Mutating a minibinder against a Bacteroidota 8-oxo-dGTP diphosphatase

Target sequence: MNQTSAFNLRVYGILQNEKEEILVTNEYRMNRYMTKFPGGGLEYGEGTIDCLKREFREELGIDISIKSHFYTTDYYQKAQFFENMQLISIYYIVNFNNYASIVTKEKVNNIPKTEGAQAFRWIDMSDLNEEDFTFPIDRKVVQMLKATL

Starting binder, 78 residues: MELLPAEVARSSIDPDLLGVRVVVDGETHYFVAEAKPDDEIEVKAFFEDGKPVAILTRTSNGVTERFEMRGFKLSDMP

Modelled complex:
């Protein structure tokens, strides 16, 4: 029996403010910069909404609410390293009532080259570009968001 | 010291990243390190102080380095 097959389940939030900007995270990990939507991996024992609320509290110190489900990976997406590891990413539209309290940086060059460094920024929907995102599933989501313009 | 079977693979997103997967007692352990595609590499996994560890020996441009690879949880891997 193959003991190495696995699902990697990830949950992300699409947070848009009143200026029609989307919140994006930039991180430095394994000597690499990456651009993603805020969120992270599902832990055993929590639901997807609990996961997303936990991630926003941990990363941003805020309590978001869920507006609606947006997208769940609907094709076979391999995870980046191993065969038999499948990525499923779940995206929710989220709300927060005090966007000005969210600490952000306007420029990505303020992220120190230190493992785990992270910064958040708002991107105008009109400037949203899938090629700026590191992972293929995020690029798909960006394309979907642009199609709603 | 008994060597553990280790599955070694490269990232499909960044070919300079090397991933290692080790299964012990039904639990899977993941490790990562930098290694260019042209580097000569050797990965050895074994138990140390009750935990699996993975050691990478990497030769790049004639320089050989040996170090412990960084562990991570599946939930931390994008």
């Amino acid at each position: 029996m193959n003991q190495t097959s696995a699902f990697n389940l990830r949950v992300y939030g699409i947070l848009q403010n009143e200026k029609e900007e989307i919140l994006v995270t930039n991180e430095y990990r394994m000597n690499r910069y990456m651009t993603k939507f805020p969120g992270g991996g599902l832990e055993y024992g929590e639901g997807t909404i609990d996961c997303l609320k936990r991630e926003f509290r941990e990363e941003l110190g805020i309590d978001i609410s869920i507006k609606s489900h947006f997208y769940t990976t609907d094709y076979y997406q391999k995870a980046q390293f191993f065969e038999n590891m499948q990525l499923i990413s779940i995206y929710y539209i989220v709300n927060f009532n005090n966007y000005a309290s969210i600490v952000t940086k306007e420029k990505v060059n303020n992220i120190p080259k230190t493992e785990g460094a992270q910064a958040f920024r708002w991107i105008d929907m009109s400037d949203l570009n899938e090629e700026d995102f590191t992972f293929p599933i995020d690029r798909k989501v960006v394309q979907m968001l642009k199609a709603t313009l | 010291m008994e060597l553990l079977p280790a599955e070694v693979a490269r990232s499909s997103i960044d070919p300079d990243l090397l991933g290692v997967r080790v299964v012990v007692d039904g639990e899977t352990h993941y490790f990562v390190a930098e290694a260019k595609p042209d580097d000569e590499i050797e990965v050895k996994a074994f138990f140390e102080d009750g935990k699996p560890v993975a050691i990478l020996t990497r030769t790049s441009n004639g320089v050989t380095e040996r170090f412990e690879m960084r562990g991570f949880k599946l939930s931390d891997m994008p």

The site on the diphosphatase included a loop bearing Q80, F81 and F82, a second bearing M30 and N31, and strand residues N8, R10, R32 and M85. All structures and binding outcomes here were computed, not measured. Each variant was made from, and compared with, the best design so far, called the reference.

The first variant was T28->K + Y30->N. Binder T28 had no steady contact, while Y30, on the same strand, lay against target F82 and M85. The pair underperformed the reference in prediction. K28 only grazed target T4, and N30 target F82, suggesting that a small amide covered this hydrophobic patch less well than a ring.

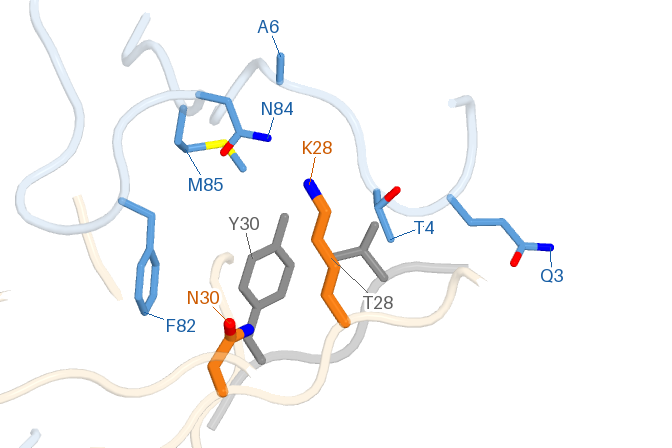
T28->K + Y30->N, with old side chains gray, new ones orange and target residues, including T4, F82 and M85, blue. Only one of the repeated predictions is pictured each time, with dashes for its possible hydrogen bonds; only those that persist from model to model count as bonds in the text.

In D14->Q + R21->F, the binder's loop aspartate had formed a salt bridge with target R32, and its strand arginine had touched target F82. The prediction was a setback. F21 spread across target T4, F82, N84 and M85, but the bridge vanished and binder E7 and A9 left F82, losses that may have outweighed the new packing.

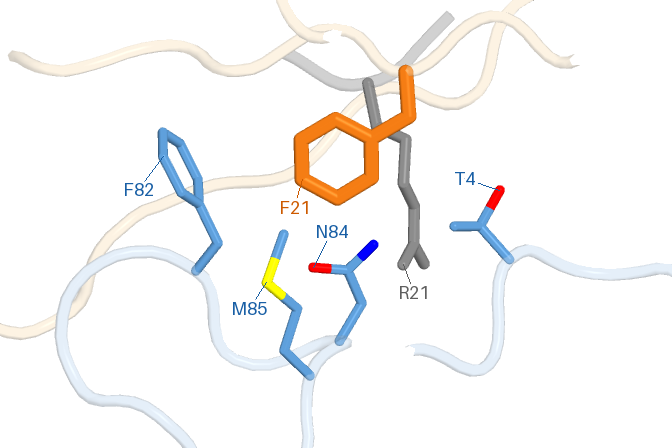
R21->F beside target T4, F82, N84 and M85.

E7->F + R10->K altered the binder's first strand, where E7 rested on target F82 and R10 brushed target Q80 and F81. Predicted binding worsened sharply. No reliable bound arrangement emerged, so contacts could not explain why.

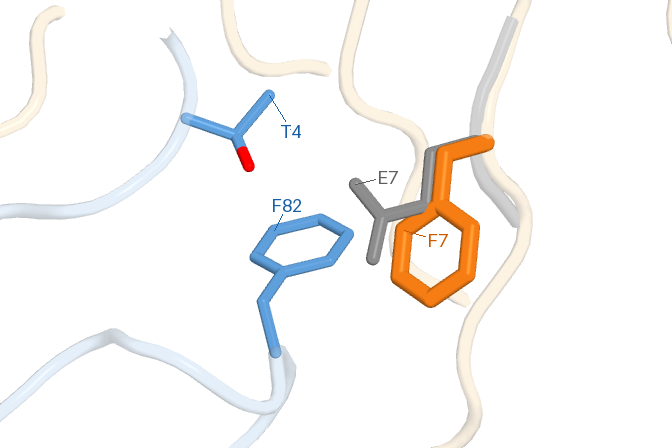
E7->F laid onto the reference pose, near target T4 and F82.

R21->F + S75->L replaced the arginine beside target F82 and a loop serine whose backbone hydrogen-bonded to target R10 and G41. It produced far looser predicted binding, and the binder could not be placed with confidence. Leucine may have crowded the approach to G41, though neither mutation was tested alone.

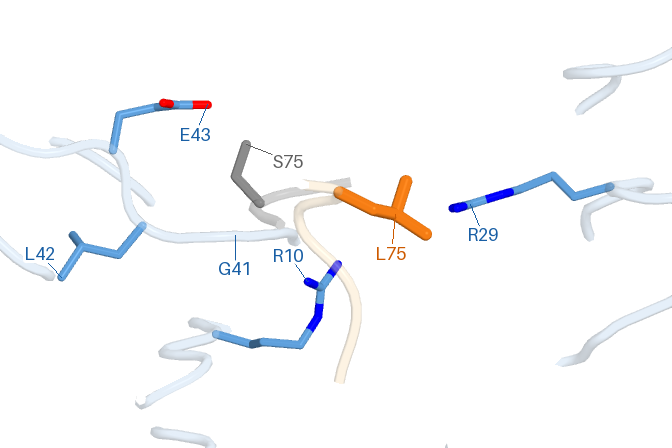
S75->L laid onto the reference pose, near target R10, G41 and E43.

L74->F enlarged a binder loop residue that touched target N8 and M85. The variant roughly matched the reference in prediction. The ring also reached target A6 and F7, and its backbone bonded to N8, but binder S75 lost target G41, perhaps cancelling the gain.

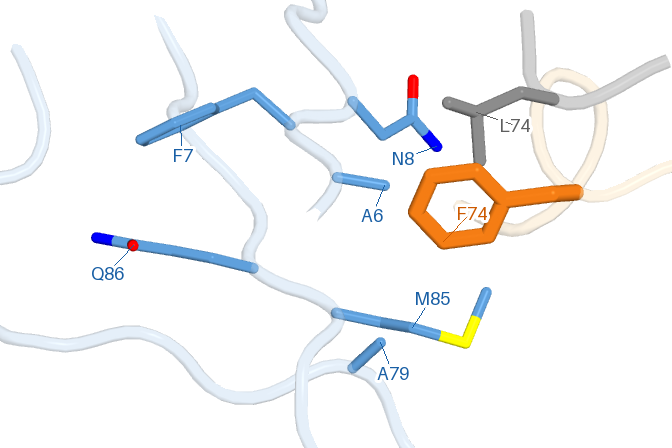
L74->F among target A6, F7, N8 and M85.

S11->T + L74->M changed that leucine again, along with a loop serine that hydrogen-bonded to target Q80 and touched F81. The predicted result was a large setback. With no dependable pose, the cause remained unclear, although both mutations were chemically conservative.

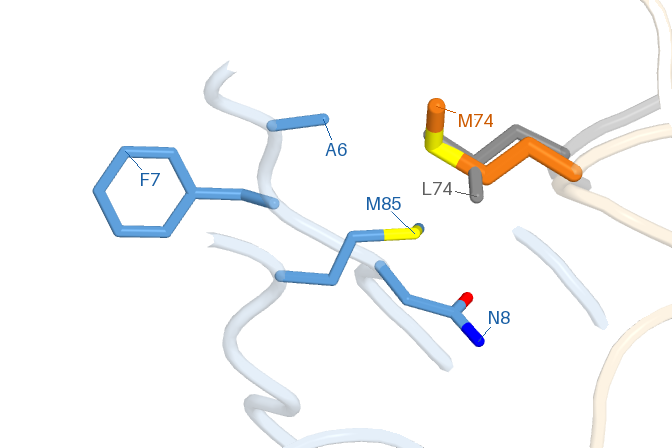
L74->M near target A6, F7, N8 and M85.

V32->P + S75->D replaced a strand valine lying on target M30 and the serine beside target R10 and G41. Modelled binding worsened greatly, leaving no trustworthy complex. Proline lacks the backbone NH used in strand pairing and may have disturbed the sheet, but the aspartate could also have contributed.

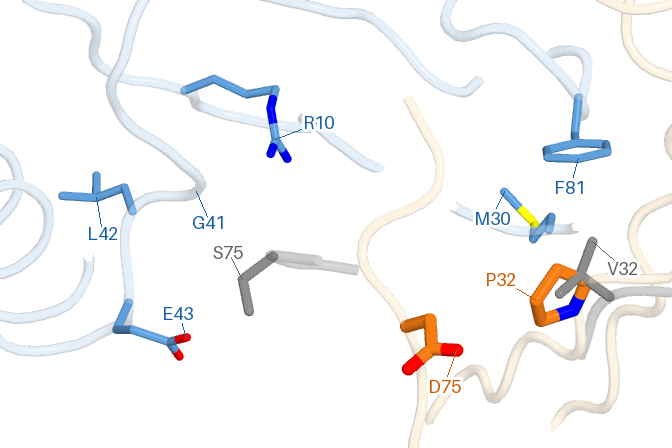
V32->P + S75->D laid onto the reference pose, near target R10, M30, G41 and F81.

F72->Y added a hydroxyl to a ring on the binder's seventh strand that had no steady target contact. It produced tighter predicted binding and became the reference. Y72 settled against target M30 and E115 and hydrogen-bonded to E115, while binder K73 gained a salt bridge to target E43. The hydroxyl probably anchored the ring by giving it a polar partner.

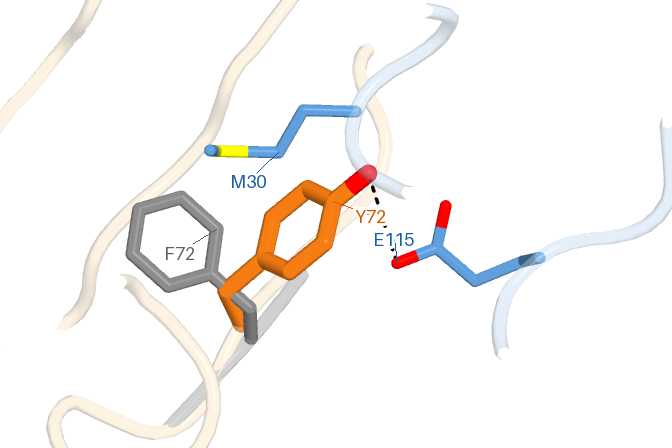
F72->Y beside target M30 and E115.

In S12->Y + R21->F, the loop serine had hydrogen-bonded to the backbone of target Q80, while the arginine touched target T4 and F82 and bonded to the E83 backbone. The variant fell far short of the reference in prediction, and its placement was uncertain. Every variant containing R21->F had lost ground, but always with a second mutation that could share the blame.

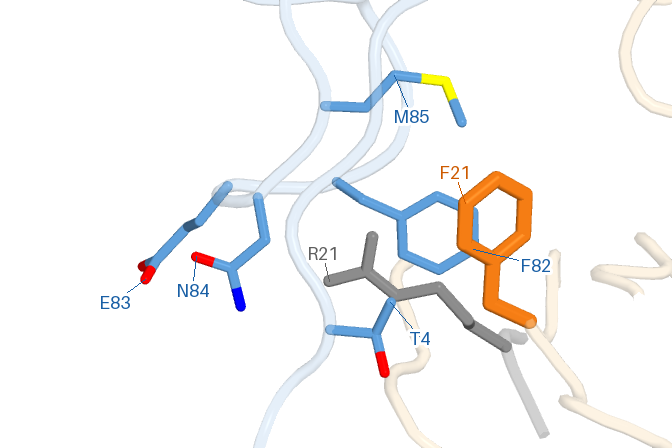
R21->F near target T4, F82, E83 and M85.

M77->A shortened a binder tail residue that lay on target F81 and made backbone hydrogen bonds to target N8 and R10. The prediction was a step backward. A77 kept the N8 bond but touched target M30 instead of F81, and binder Y72 lost target E115. Methionine's long nonpolar side chain may have held this region in position.

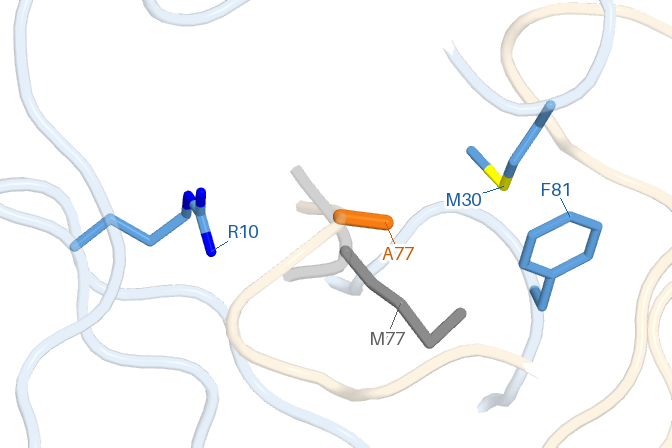
M77->A near target R10, M30 and F81.

I13->V + L74->F trimmed a loop isoleucine touching target Q80 and F135 and enlarged the leucine on target N8 and M85. Predicted binding improved, and both mutations were carried forward. V13 kept only Q80, F74 again added target A6 and F7, and binder P78 gained a backbone hydrogen bond with Q80. Since L74->F alone had been neutral, the gain may have depended on valine or on the Y72 now present.

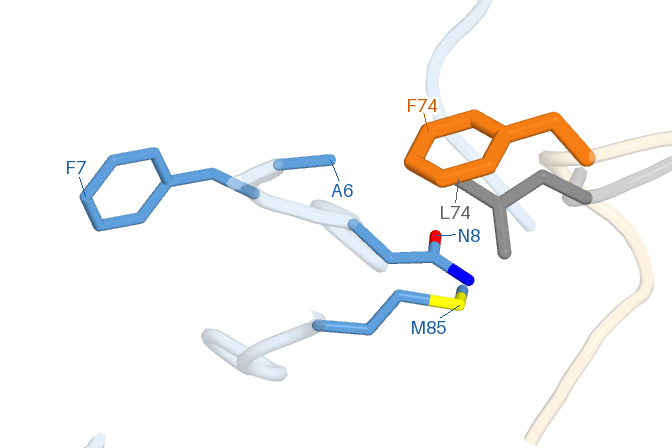
L74->F against target A6, F7, N8 and M85.

V13->I + P78->Q restored isoleucine beside target Q80 and replaced the terminal proline, which touched target M30, Q80 and F81. The pair produced tighter modelled binding and became the reference. I13 reached target F135 and P136. Q78 kept the backbone bond to Q80, hydrogen-bonded to target R10 and Y12, and lay against L87 and F135, while binder D76 gained a salt bridge to target R29. An amide plausibly suited those polar partners better than proline, though its effect was not separated from isoleucine's.

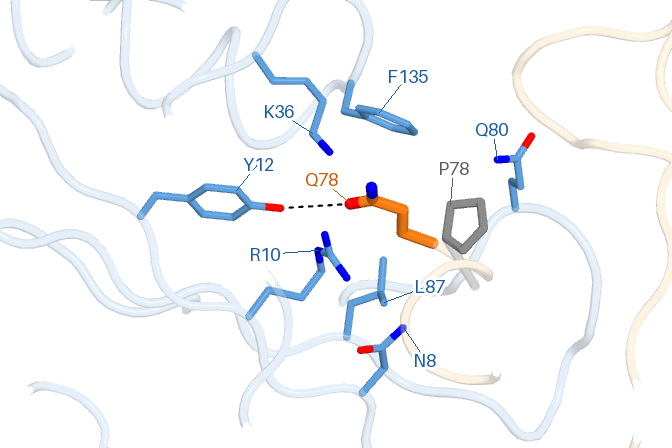
P78->Q among target R10, Y12, Q80, L87 and F135.

A6->S + V24->D changed a binder loop residue and a strand residue, neither in steady contact with the target. The variant came out about level with the reference in prediction and was not kept. Neither new side chain engaged the target, which probably explained the indifference.

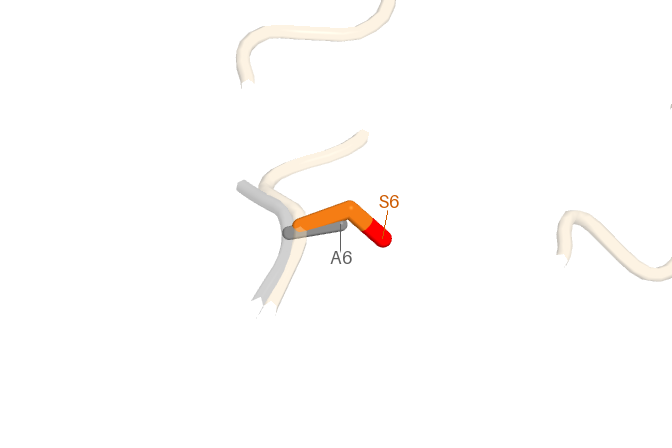
A6->S, with no target residue close enough to draw.

In A9->M + E34->L, both on binder strands, the alanine had touched target F82, and the glutamate had touched target N31 and paired with R32. The prediction was a major setback. M9 still met F82 and L34 still met N31, but the salt bridge was gone. Losing that charge was a likely cause, although methionine's bulk could not be excluded.

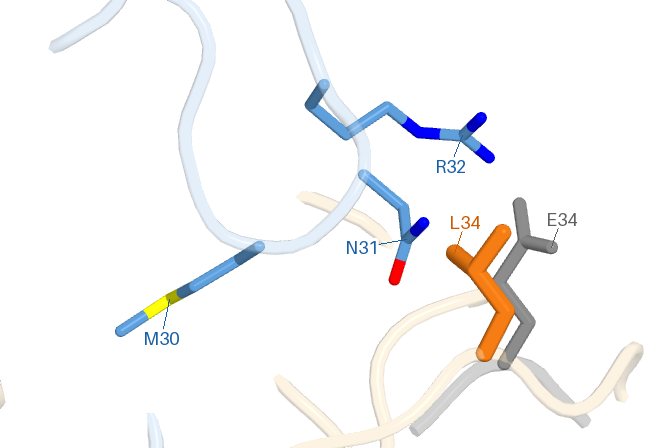
E34->L beside target M30, N31 and R32.

E7->W + L18->Y replaced strand residues that rested on target F82 and grazed F81, respectively. Computed binding worsened greatly. W7 scarcely reached F82, Y18 still only grazed F81, and binder S75 lost its backbone bond to target N8. The larger rings apparently added no useful packing, though these small shifts hardly explained so large a decline.

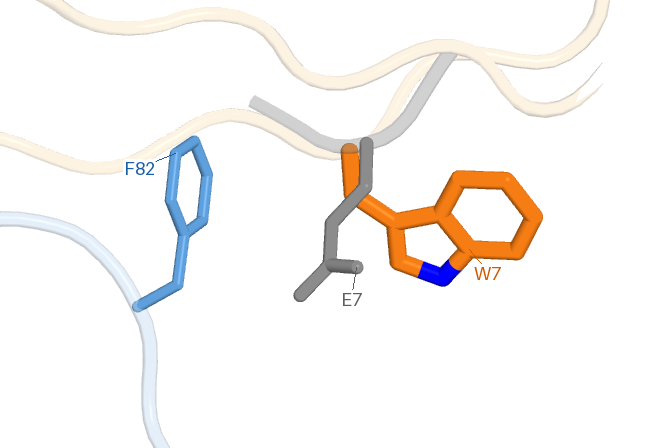
E7->W near target F82.

L17->Y + E34->Q changed a strand leucine lying against target R32 and F81 and the glutamate paired with R32. It produced looser predicted binding. Y17 kept leucine's partners and added a hydrogen bond to the backbone of target N31, but Q34 made no steady contact. This again suggested, without isolating it, a role for the negative charge at position 34.

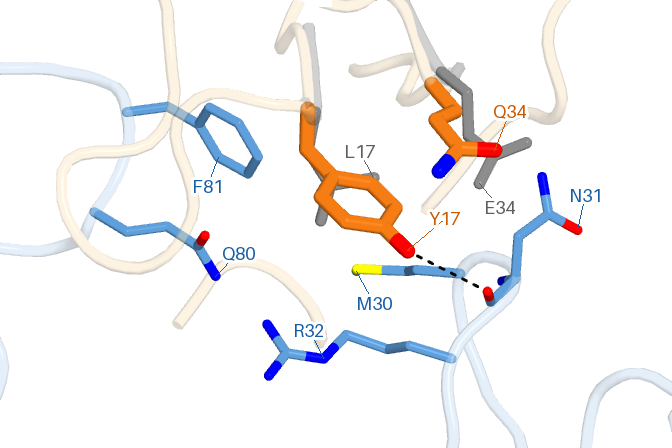
L17->Y + E34->Q near target N31, R32 and F81.

A6->S alone revisited the binder loop alanine that had no steady partner. The predicted change was about neutral, and the reference stayed. Serine likewise made no lasting contact, consistent with a position outside the interface.

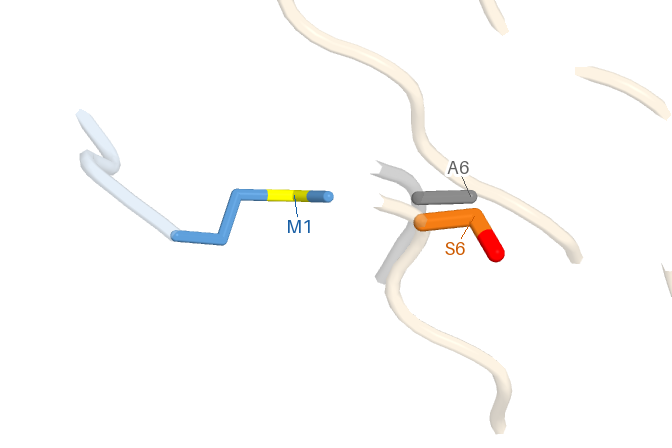
A6->S with target M1.

The best design carried F72->Y + L74->F + P78->Q, had a confidently modelled interface, and was predicted to bind far better than the start.

Its sequence: MELLPAEVARSSIDPDLLGVRVVVDGETHYFVAEAKPDDEIEVKAFFEDGKPVAILTRTSNGVTERFEMRGYKFSDMQ

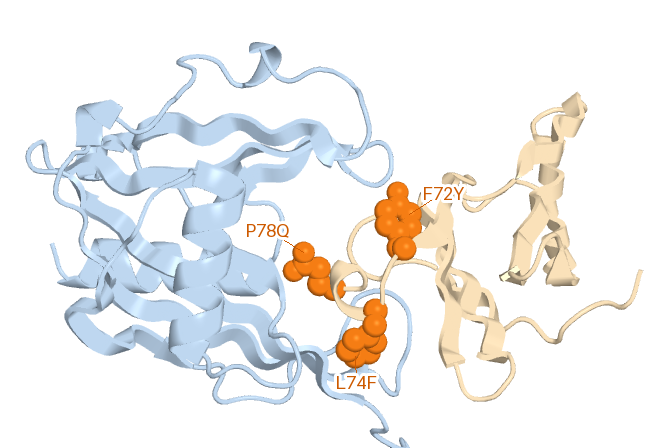
The final complex, with the target pale blue, the binder pale orange and side chains that differ from the start as orange spheres.

The predictions favored a binder whose C-terminal stretch combined packing with hydrogen bonds. The clearest case was tyrosine at 72, against target M30 and E115. Methionine at 77, on target F81, was preferred to alanine. Phenylalanine at 74, across target A6, F7, N8 and M85, and glutamine at 78, bonded to target R10 and Y12, were favored as members of pairs.

Elsewhere, the favored design kept small polar S11 and S12 on target Q80, aliphatic I13 on target F135 and P136, acidic D14 and E34 around target R32, and E7, A9, R21 and aromatic Y30 around target F82. On the evidence of paired mutations, the predictions argued against neutralizing the acids beside R32, shrinking binder Y30, placing aromatic rings at 7, 12 or 21, putting proline at 32, or replacing S75 with leucine or aspartate.